User: The target is the nucleotide exchange factor GrpE from Evansella.

Target sequence: MKFPFFKKQDHSLKMELQELRGQFSTTGKRLEELEQQLQKATRLQYKTGKSLDDKLGKVYSSIQEQQQTNKAQNIDRVVENLINQIDDMDIVLGNLQEDHQWGELVKKWIDSTISALHELGIQDPIKIGDLFDPRLAEAIDTVPISDSGQIRPLAIAIIYKRTFINEKGELIRKGQVATVKEE

Starting minibinder: SSAMVALIKFFFKNPLLGLLMIIDFIAMRVAEKRGEDEEDEEDDEELEERIEEAAEELLKELREKAKKIDDPDELADWFRKKSERMIDELAS

A model of the two together, with the target as the first chain:
């Protein structure tokens, strides 16, 4: 299957593709190209049934093969951008709970982006109902036991911001949650 | 629904990702109106190009309307109506 390209950007896009192939020397340019490839790869997932993970893995591997030093800084910036996009999509999804068509689409994009983070070795370990762990999240609010929906005391009742850790369990971004009161 | 206001704000904050999401939405809605599902979707290069062009135009017009319409609910209603009209044309 062919990917359609936006016609008003054909010349600019060809220039960017050529630069991806050969001669990356700046961190900012490489991050910009990866963000563009991420967004285009997500459209392909819908059309072909291929996962965003597969496309991101191939694009990321290609860029990594051509990069010099500072690889860790570039990965950290990409990860930070993906996390910020997940935060934005989580907010939108919260407002779309009753809009089935848009809600299901945004949910698919969140899941695909989390899968892309998994390909980069980043996990989102906390769930509603887990006991609160102050190493992983900040408790910024509480919920009374009467409103907890049978979630046990000191467990996570609401996730405002997800926690992200690397494969070694080191904290990338601390979550923000509400916990169930003891009393 | 008034939930469209939050979605429109997201499109303005994330224009490239927003464009891709609009493309996916239009493609899904066109397939629904034609009686297709994702697994049976035809590989129609001309339709794909038309959908992408429609999504680009929709986002461009949304930006222009946002400059003229102060009421977020009115802007959201315009977006809903415009997108449905585009989907109907593409599905016919």
């Amino acid at each position: 299957m062919k990917f359609p390209f936006f016609k008003k950007q054909d010349h600019s896009l060809k220039m960017e593709l050529q630069e991806l192939r050969g001669q990356f020397s700046t961190t900012g340019k490489r991050l910009e190209e990866l963000e563009q490839q991420l967004q285009k790869a997500t459209r392909l997932q819908y059309k072909t049934g291929k996962s965003l993970d597969d496309k991101l893995g191939k694009v990321y591997s290609s860029i990594q093969e051509q990069q010099q030093t500072n690889k860790a800084q570039n990965i950290d910036r990409v990860v930070e951008n993906l996390i910020n996009q997940i935060d934005d999509m989580d907010i939108v999804l919260g407002n779309l709970q009753e809009d089935h068509q848009w809600g299901e689409l945004v949910k698919k994009w969140i899941d695909s982006t989390i899968s892309a983070l998994h390909e980069l070795g980043i996990q989102d370990p906390i769930k509603i109902g887990d006991l609160f762990d102050p190493r992983l999240a900040e408790a910024i609010d509480t919920v009374p036991i009467s409103d907890s929906g049978q979630i046990r005391p000191l467990a996570i009742a609401i996730i405002y911001k997800r926690t992200f850790i690397n494969e070694k369990g080191e904290l990338i971004r601390k979550g923000q949650v509400a916990t169930v009161k003891e009393e | 629904s008034s939930a469209m206001v939050a979605l429109i704000k997201f499109f303005f904050k994330n224009p490239l990702l927003g464009l891709l999401m609009i493309i996916d939405f239009i493609a899904m809605r066109v397939a629904e109106k034609r009686g297709e599902d994702e697994e049976d979707e035809e590989d129609d290069e001309e339709l794909e190009e038309r959908i992408e062009e429609a999504a680009e135009e929709l986002l461009k017009e949304l930006r222009e309307k946002a400059k003229k319409i102060d009421d977020p609910d009115e802007l959201a209603d315009w977006f809903r109506k415009k997108s449905e009209r585009m989907i109907d044309e593409l599905a016919s």

All structures and binding effects discussed here are computed, not measured.

What happens with leucine in place of the binder's Phe25 and glutamine in place of Glu56?

Expert: Computed binding goes down sharply. In the binder's second helix, Phe25 rests against the target's Gln101 and Trp102; leucine keeps Trp102 but trades Gln101 for Leu105. The binder shifts, and its Gln56 gains a hydrogen bond to target Gln39. Losing the aromatic ring may matter, but neither substitution is isolated.

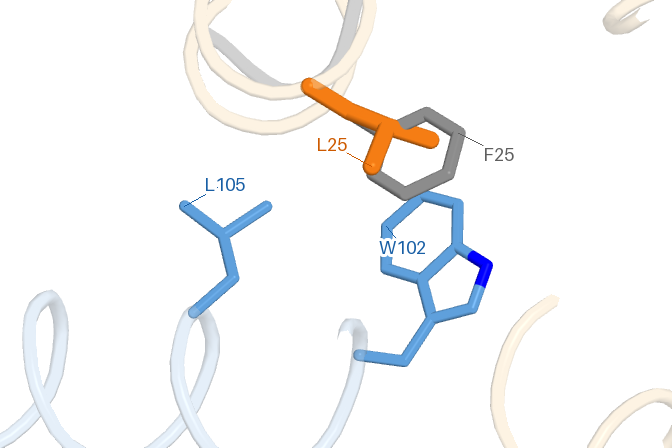
Leucine (orange) in place of Phe25 (gray), with target Trp102 and Leu105 (blue). Dashes in these pictures mark polar contacts in a single prediction; the text counts only contacts that most of the models share.

User: What about lysine in place of Leu20 and tryptophan in place of Glu56?

Expert: This mutant is predicted to impair binding greatly. Residue 20 still meets target Trp109, though a charged side chain may suit that ring less well. Trp56 reaches target Glu35, while the binder's Phe25 and Arg29 stop packing against target Gln101. Both mutants so far remove Glu56, so that loss could also contribute.

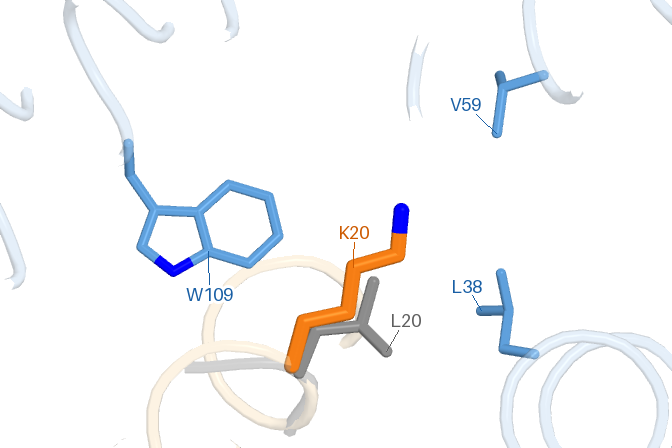
Lysine in place of Leu20, with target Leu38, Val59 and Trp109.

User: And arginine in place of Leu7, leucine in place of Met21 and aspartate in place of Glu41?

Expert: The combination is computed to be strongly unfavorable, and the binder cannot be placed reliably. Originally, Leu7 touches target Val92 and Trp102, Met21 touches target Val106 and Trp109, and Glu41 has no consistent partner. Arginine's charge in a hydrophobic patch is a plausible cause, but only an inference.

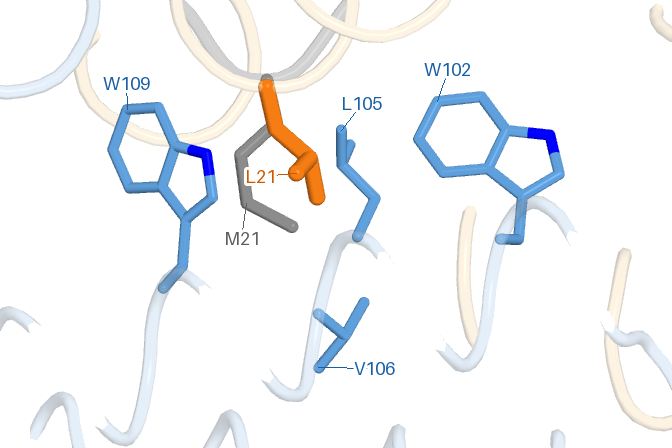
Leucine in place of Met21, overlaid on the earlier pose, with target Trp102, Leu105, Val106 and Trp109.

User: What does proline in place of Ala6 do?

Expert: Computed binding goes up, and this mutant becomes the baseline. Either residue lies against target Asn95. The binder shifts, bringing its Phe79 onto target Trp102, while Ala3 loosens from target Leu96 and Asn14 loses its hydrogen bond to target Asp88. Proline often suits a helix's first turn and may stiffen the first helix's start.

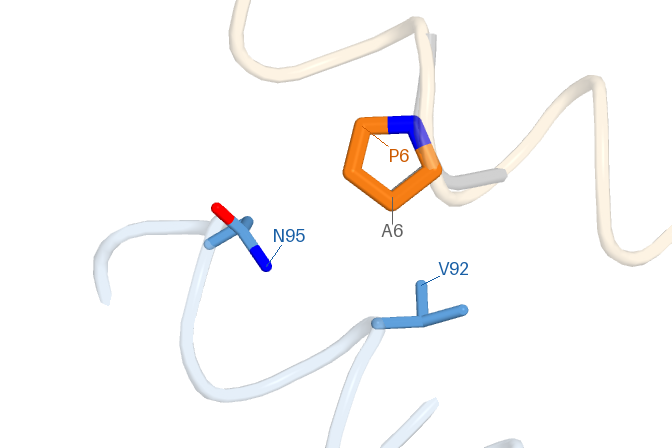
Proline in place of Ala6, with target Val92 and Asn95.

User: How about serine in place of Leu17 and glutamine in place of Arg80?

Expert: The pair is predicted to improve binding and joins the baseline. Leu17, in the second helix, leans on target Gln85 and Trp109; serine instead hydrogen-bonds to Gln85, perhaps a better match for that amide. Gln80 only grazes target His100. Binder Asn14 also meets Gln85, although some contacts elsewhere are lost. Neither substitution earns the credit alone.

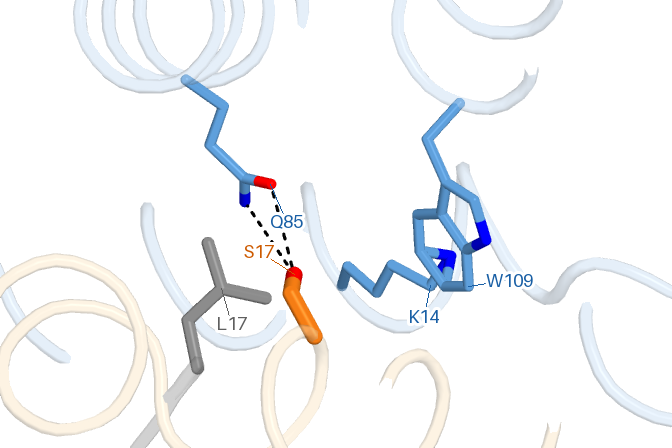
Serine in place of Leu17, with target Lys14, Gln85 and Trp109.

User: What follows from glycine in place of Leu20 and serine in place of both Asp24 and Glu48?

Expert: Computed binding goes down, and the binder sits differently. Glycine gives up most of leucine's contact with target Trp109 and may loosen the second helix. Ser24 stays against target Leu105 and meets Phe5, but lacks aspartate's hydrogen bond to Trp109. Residue 48 has no lasting contact either way.

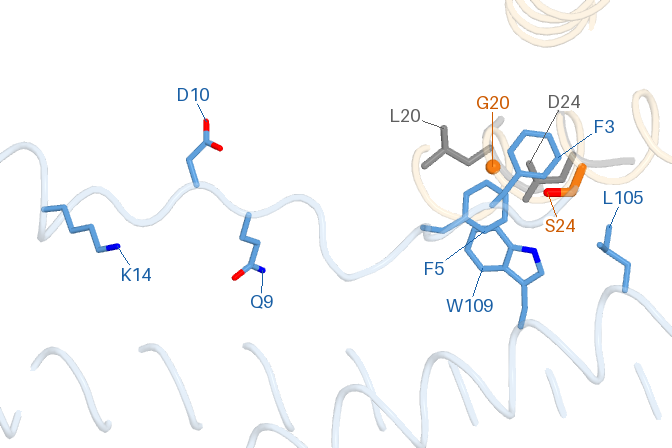
Serine in place of Asp24 and glycine in place of Leu20, with target residues including Phe5, Leu105 and Trp109.

User: And serine in place of Ala3, tyrosine in place of Asn14 and methionine in place of Leu19?

Expert: Together they are computed to be favorable, and all enter the baseline. In the loop after the first helix, Tyr14 keeps asparagine's contact with target Gln85, lies against Asp88, and hydrogen-bonds to Asp88 and the Asn84 backbone. A ring bearing a hydroxyl seems suited to this polar surface. Ser3 forms a backbone-to-backbone hydrogen bond with target Asn95, and Ser2 bonds to the backbone of target Gln97. Residue 19 stays unengaged.

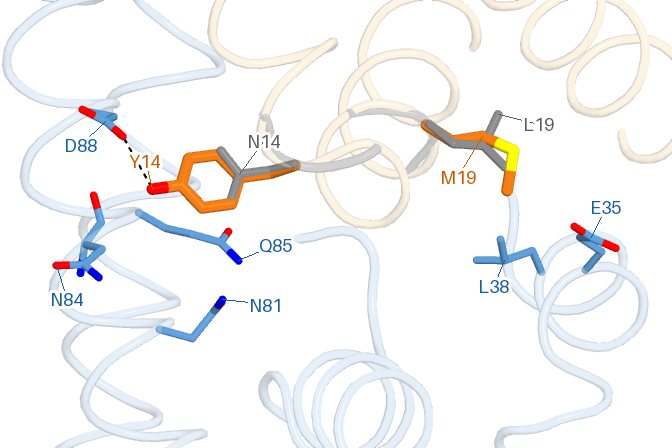
Tyrosine in place of Asn14 and methionine in place of Leu19, with target residues including Asn84, Gln85 and Asp88.

User: What about phenylalanine in place of Ile22 and aspartate in place of Glu38?

Expert: Computed binding holds level, so the baseline stays. Phe22 settles against target Trp102, which isoleucine only brushes, and residue 38 remains uninvolved. The binder's Phe79 leaves Trp102, and its Ser2 and Ser3 lose their hydrogen bonds, so gains and losses may cancel.

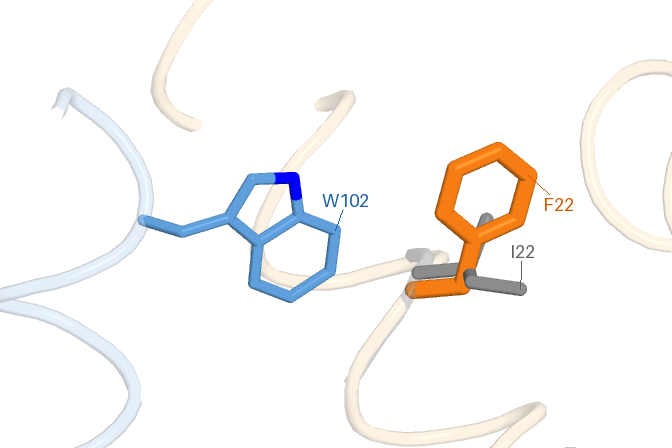
Phenylalanine in place of Ile22, with target Trp102.

User: How does tyrosine in place of Phe25 fare?

Expert: It is computed to be neutral and is not kept. The ring preserves contact with target Gln101, Trp102 and Leu105. An added hydrogen bond to Gln101 brings no evident benefit, perhaps because water competes for it.

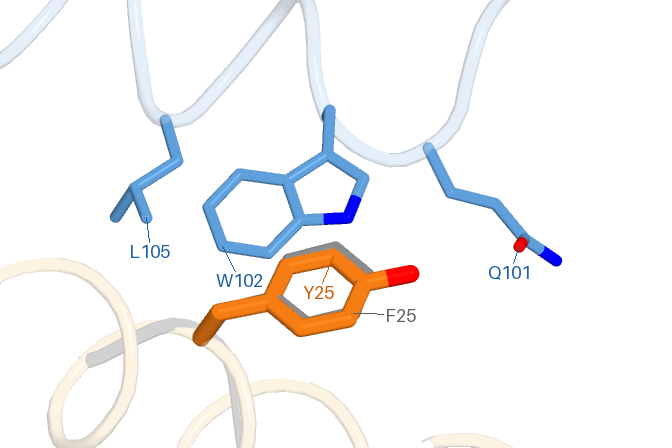
Tyrosine in place of Phe25, with target Gln101, Trp102 and Leu105.

User: And glutamate in place of Ala27 with histidine in place of Glu49?

Expert: Predicted binding is essentially unchanged, as is the baseline. Residue 27 has no regular target partner in either form, and His49, in the third helix, merely skims target Leu44.

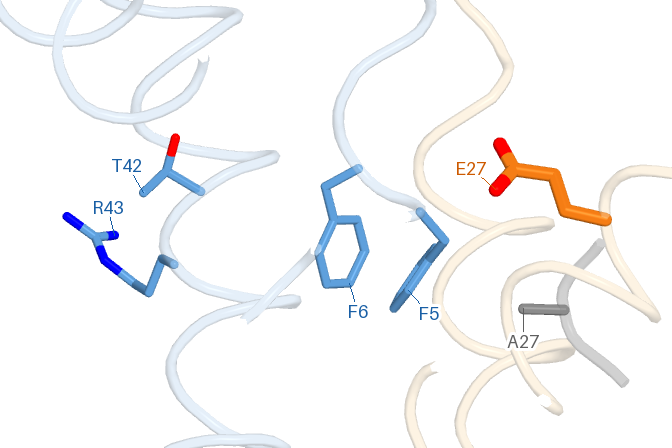
Glutamate in place of Ala27, with target Phe5, Phe6, Thr42 and Arg43.

User: What about isoleucine in place of Phe10, methionine in place of Leu16 and glutamine in place of Asp24?

Expert: These are predicted to impair binding. Ile10, in the first helix, keeps target Asp88 but exchanges Gln85 and Met89 for Val92. Met16 loses leucine's contact with target Val59. Gln24 still hydrogen-bonds to target Trp109 but, being neutral, forfeits the salt bridge to Lys55. Any of these losses could be responsible.

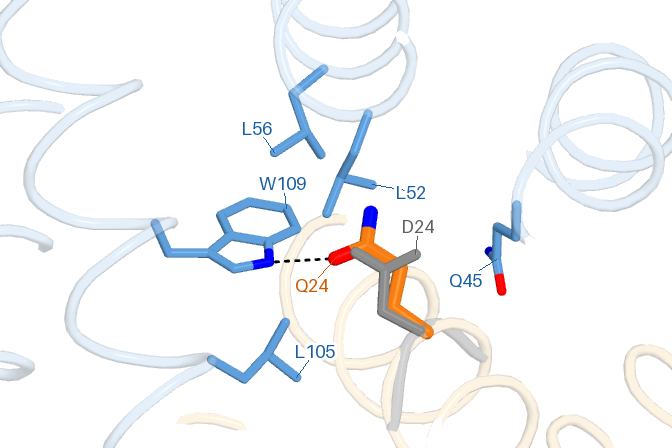
Glutamine in place of Asp24, with target residues including Leu105 and Trp109.

User: What happens with asparagine in place of Ser3 and glutamine in place of Tyr14?

Expert: Computed binding goes down steeply, leaving no trustworthy arrangement to examine. Ser3 holds target Asn95 through its backbone, which asparagine also offers. Losing tyrosine's ring and hydroxyl beside target Asn84, Gln85 and Asp88 therefore seems the likelier cause, though it is not tested separately.

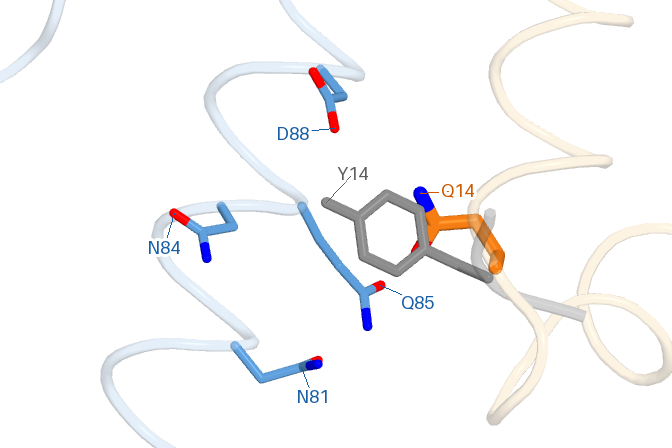
Glutamine in place of Tyr14, overlaid on the earlier pose, with target Asn81, Asn84, Gln85 and Asp88.

User: And histidine in place of Ser2 with glutamine in place of Glu48?

Expert: The mutant is predicted to bind about as well as the baseline and is not adopted. His2 swaps serine's hydrogen bond for packing against target Leu96 and Gln97, possibly an even trade. Gln48 loses only a faint contact with target Leu44.

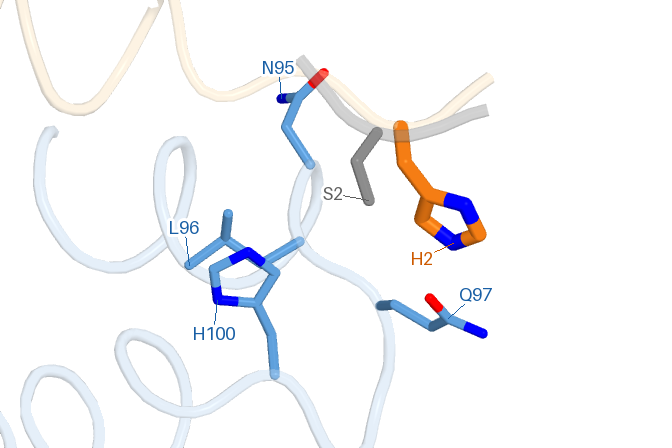
Histidine in place of Ser2, with target Asn95, Leu96, Gln97 and His100.

User: What does arginine in place of Glu48 do?

Expert: Computed binding stays about the same, and glutamate remains. The glancing contact with target Leu44 disappears. Tolerance of a charge reversal suggests this third-helix position contributes little.

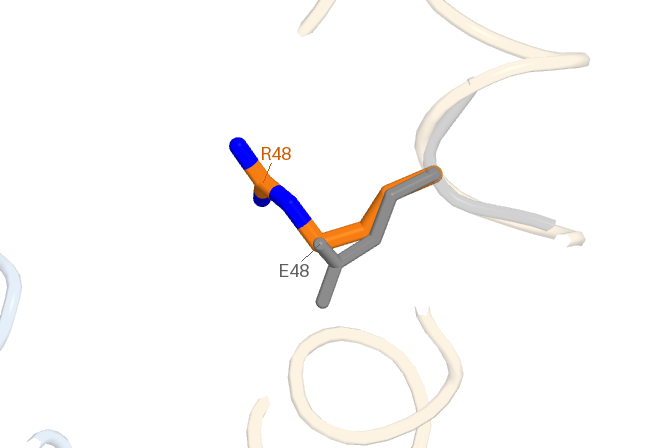
Arginine in place of Glu48, with no target residue near enough to draw.

User: And leucine in place of Met19?

Expert: This reversion is computed to be neutral, so methionine stays. Neither side chain engages the target consistently. The earlier gain therefore probably comes from the binder's Ser3, Tyr14 or both.

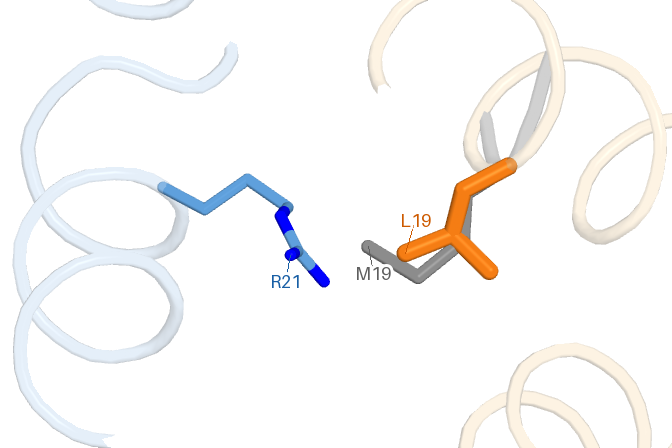
Leucine in place of Met19, with target Arg21.

User: Which design is best overall?

Expert: It is the baseline carrying Ser3, Pro6, Tyr14, Ser17, Met19 and Gln80. Its computed binding is far above the starting design's, and its interface is confidently predicted.

Final sequence: SSSMVPLIKFFFKYPLSGMLMIIDFIAMRVAEKRGEDEEDEEDDEELEERIEEAAEELLKELREKAKKIDDPDELADWFQKKSERMIDELAS

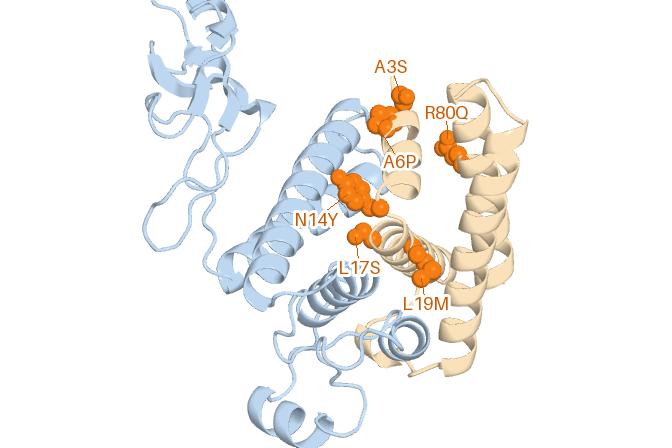
The final complex, with the target pale blue, the binder pale orange and side chains differing from the start as orange spheres.

User: What does this target want from a binder?

Expert: The predictions favor hydrophobic cover for the target's Met89, Val92, Trp102, Leu105 and Trp109. The binder supplies it through aliphatic Leu7, Leu20 and Met21 and aromatic Phe10, Phe11, Phe25 and Phe79, with tyrosine equally acceptable at 25. Proline is favored over alanine at 6.

Around that patch, they favor matched polar groups: Tyr14's hydroxyl-bearing ring and Lys13's positive charge at target Asp88, small Ser17 at target Gln85, acidic Asp24 at target Lys55 and Trp109, and Arg29 and Glu32 at target Gln101. Binder positions 19, 27, 38, 48 and 49 appear tolerant.

The predictions disfavor mutants that put charge at binder position 7 or 20, remove the rings at 10, 14 or 25, strip the side chain from 20, or replace Asp24 or Glu56. Each warning rests on combined substitutions, so individual blame remains uncertain.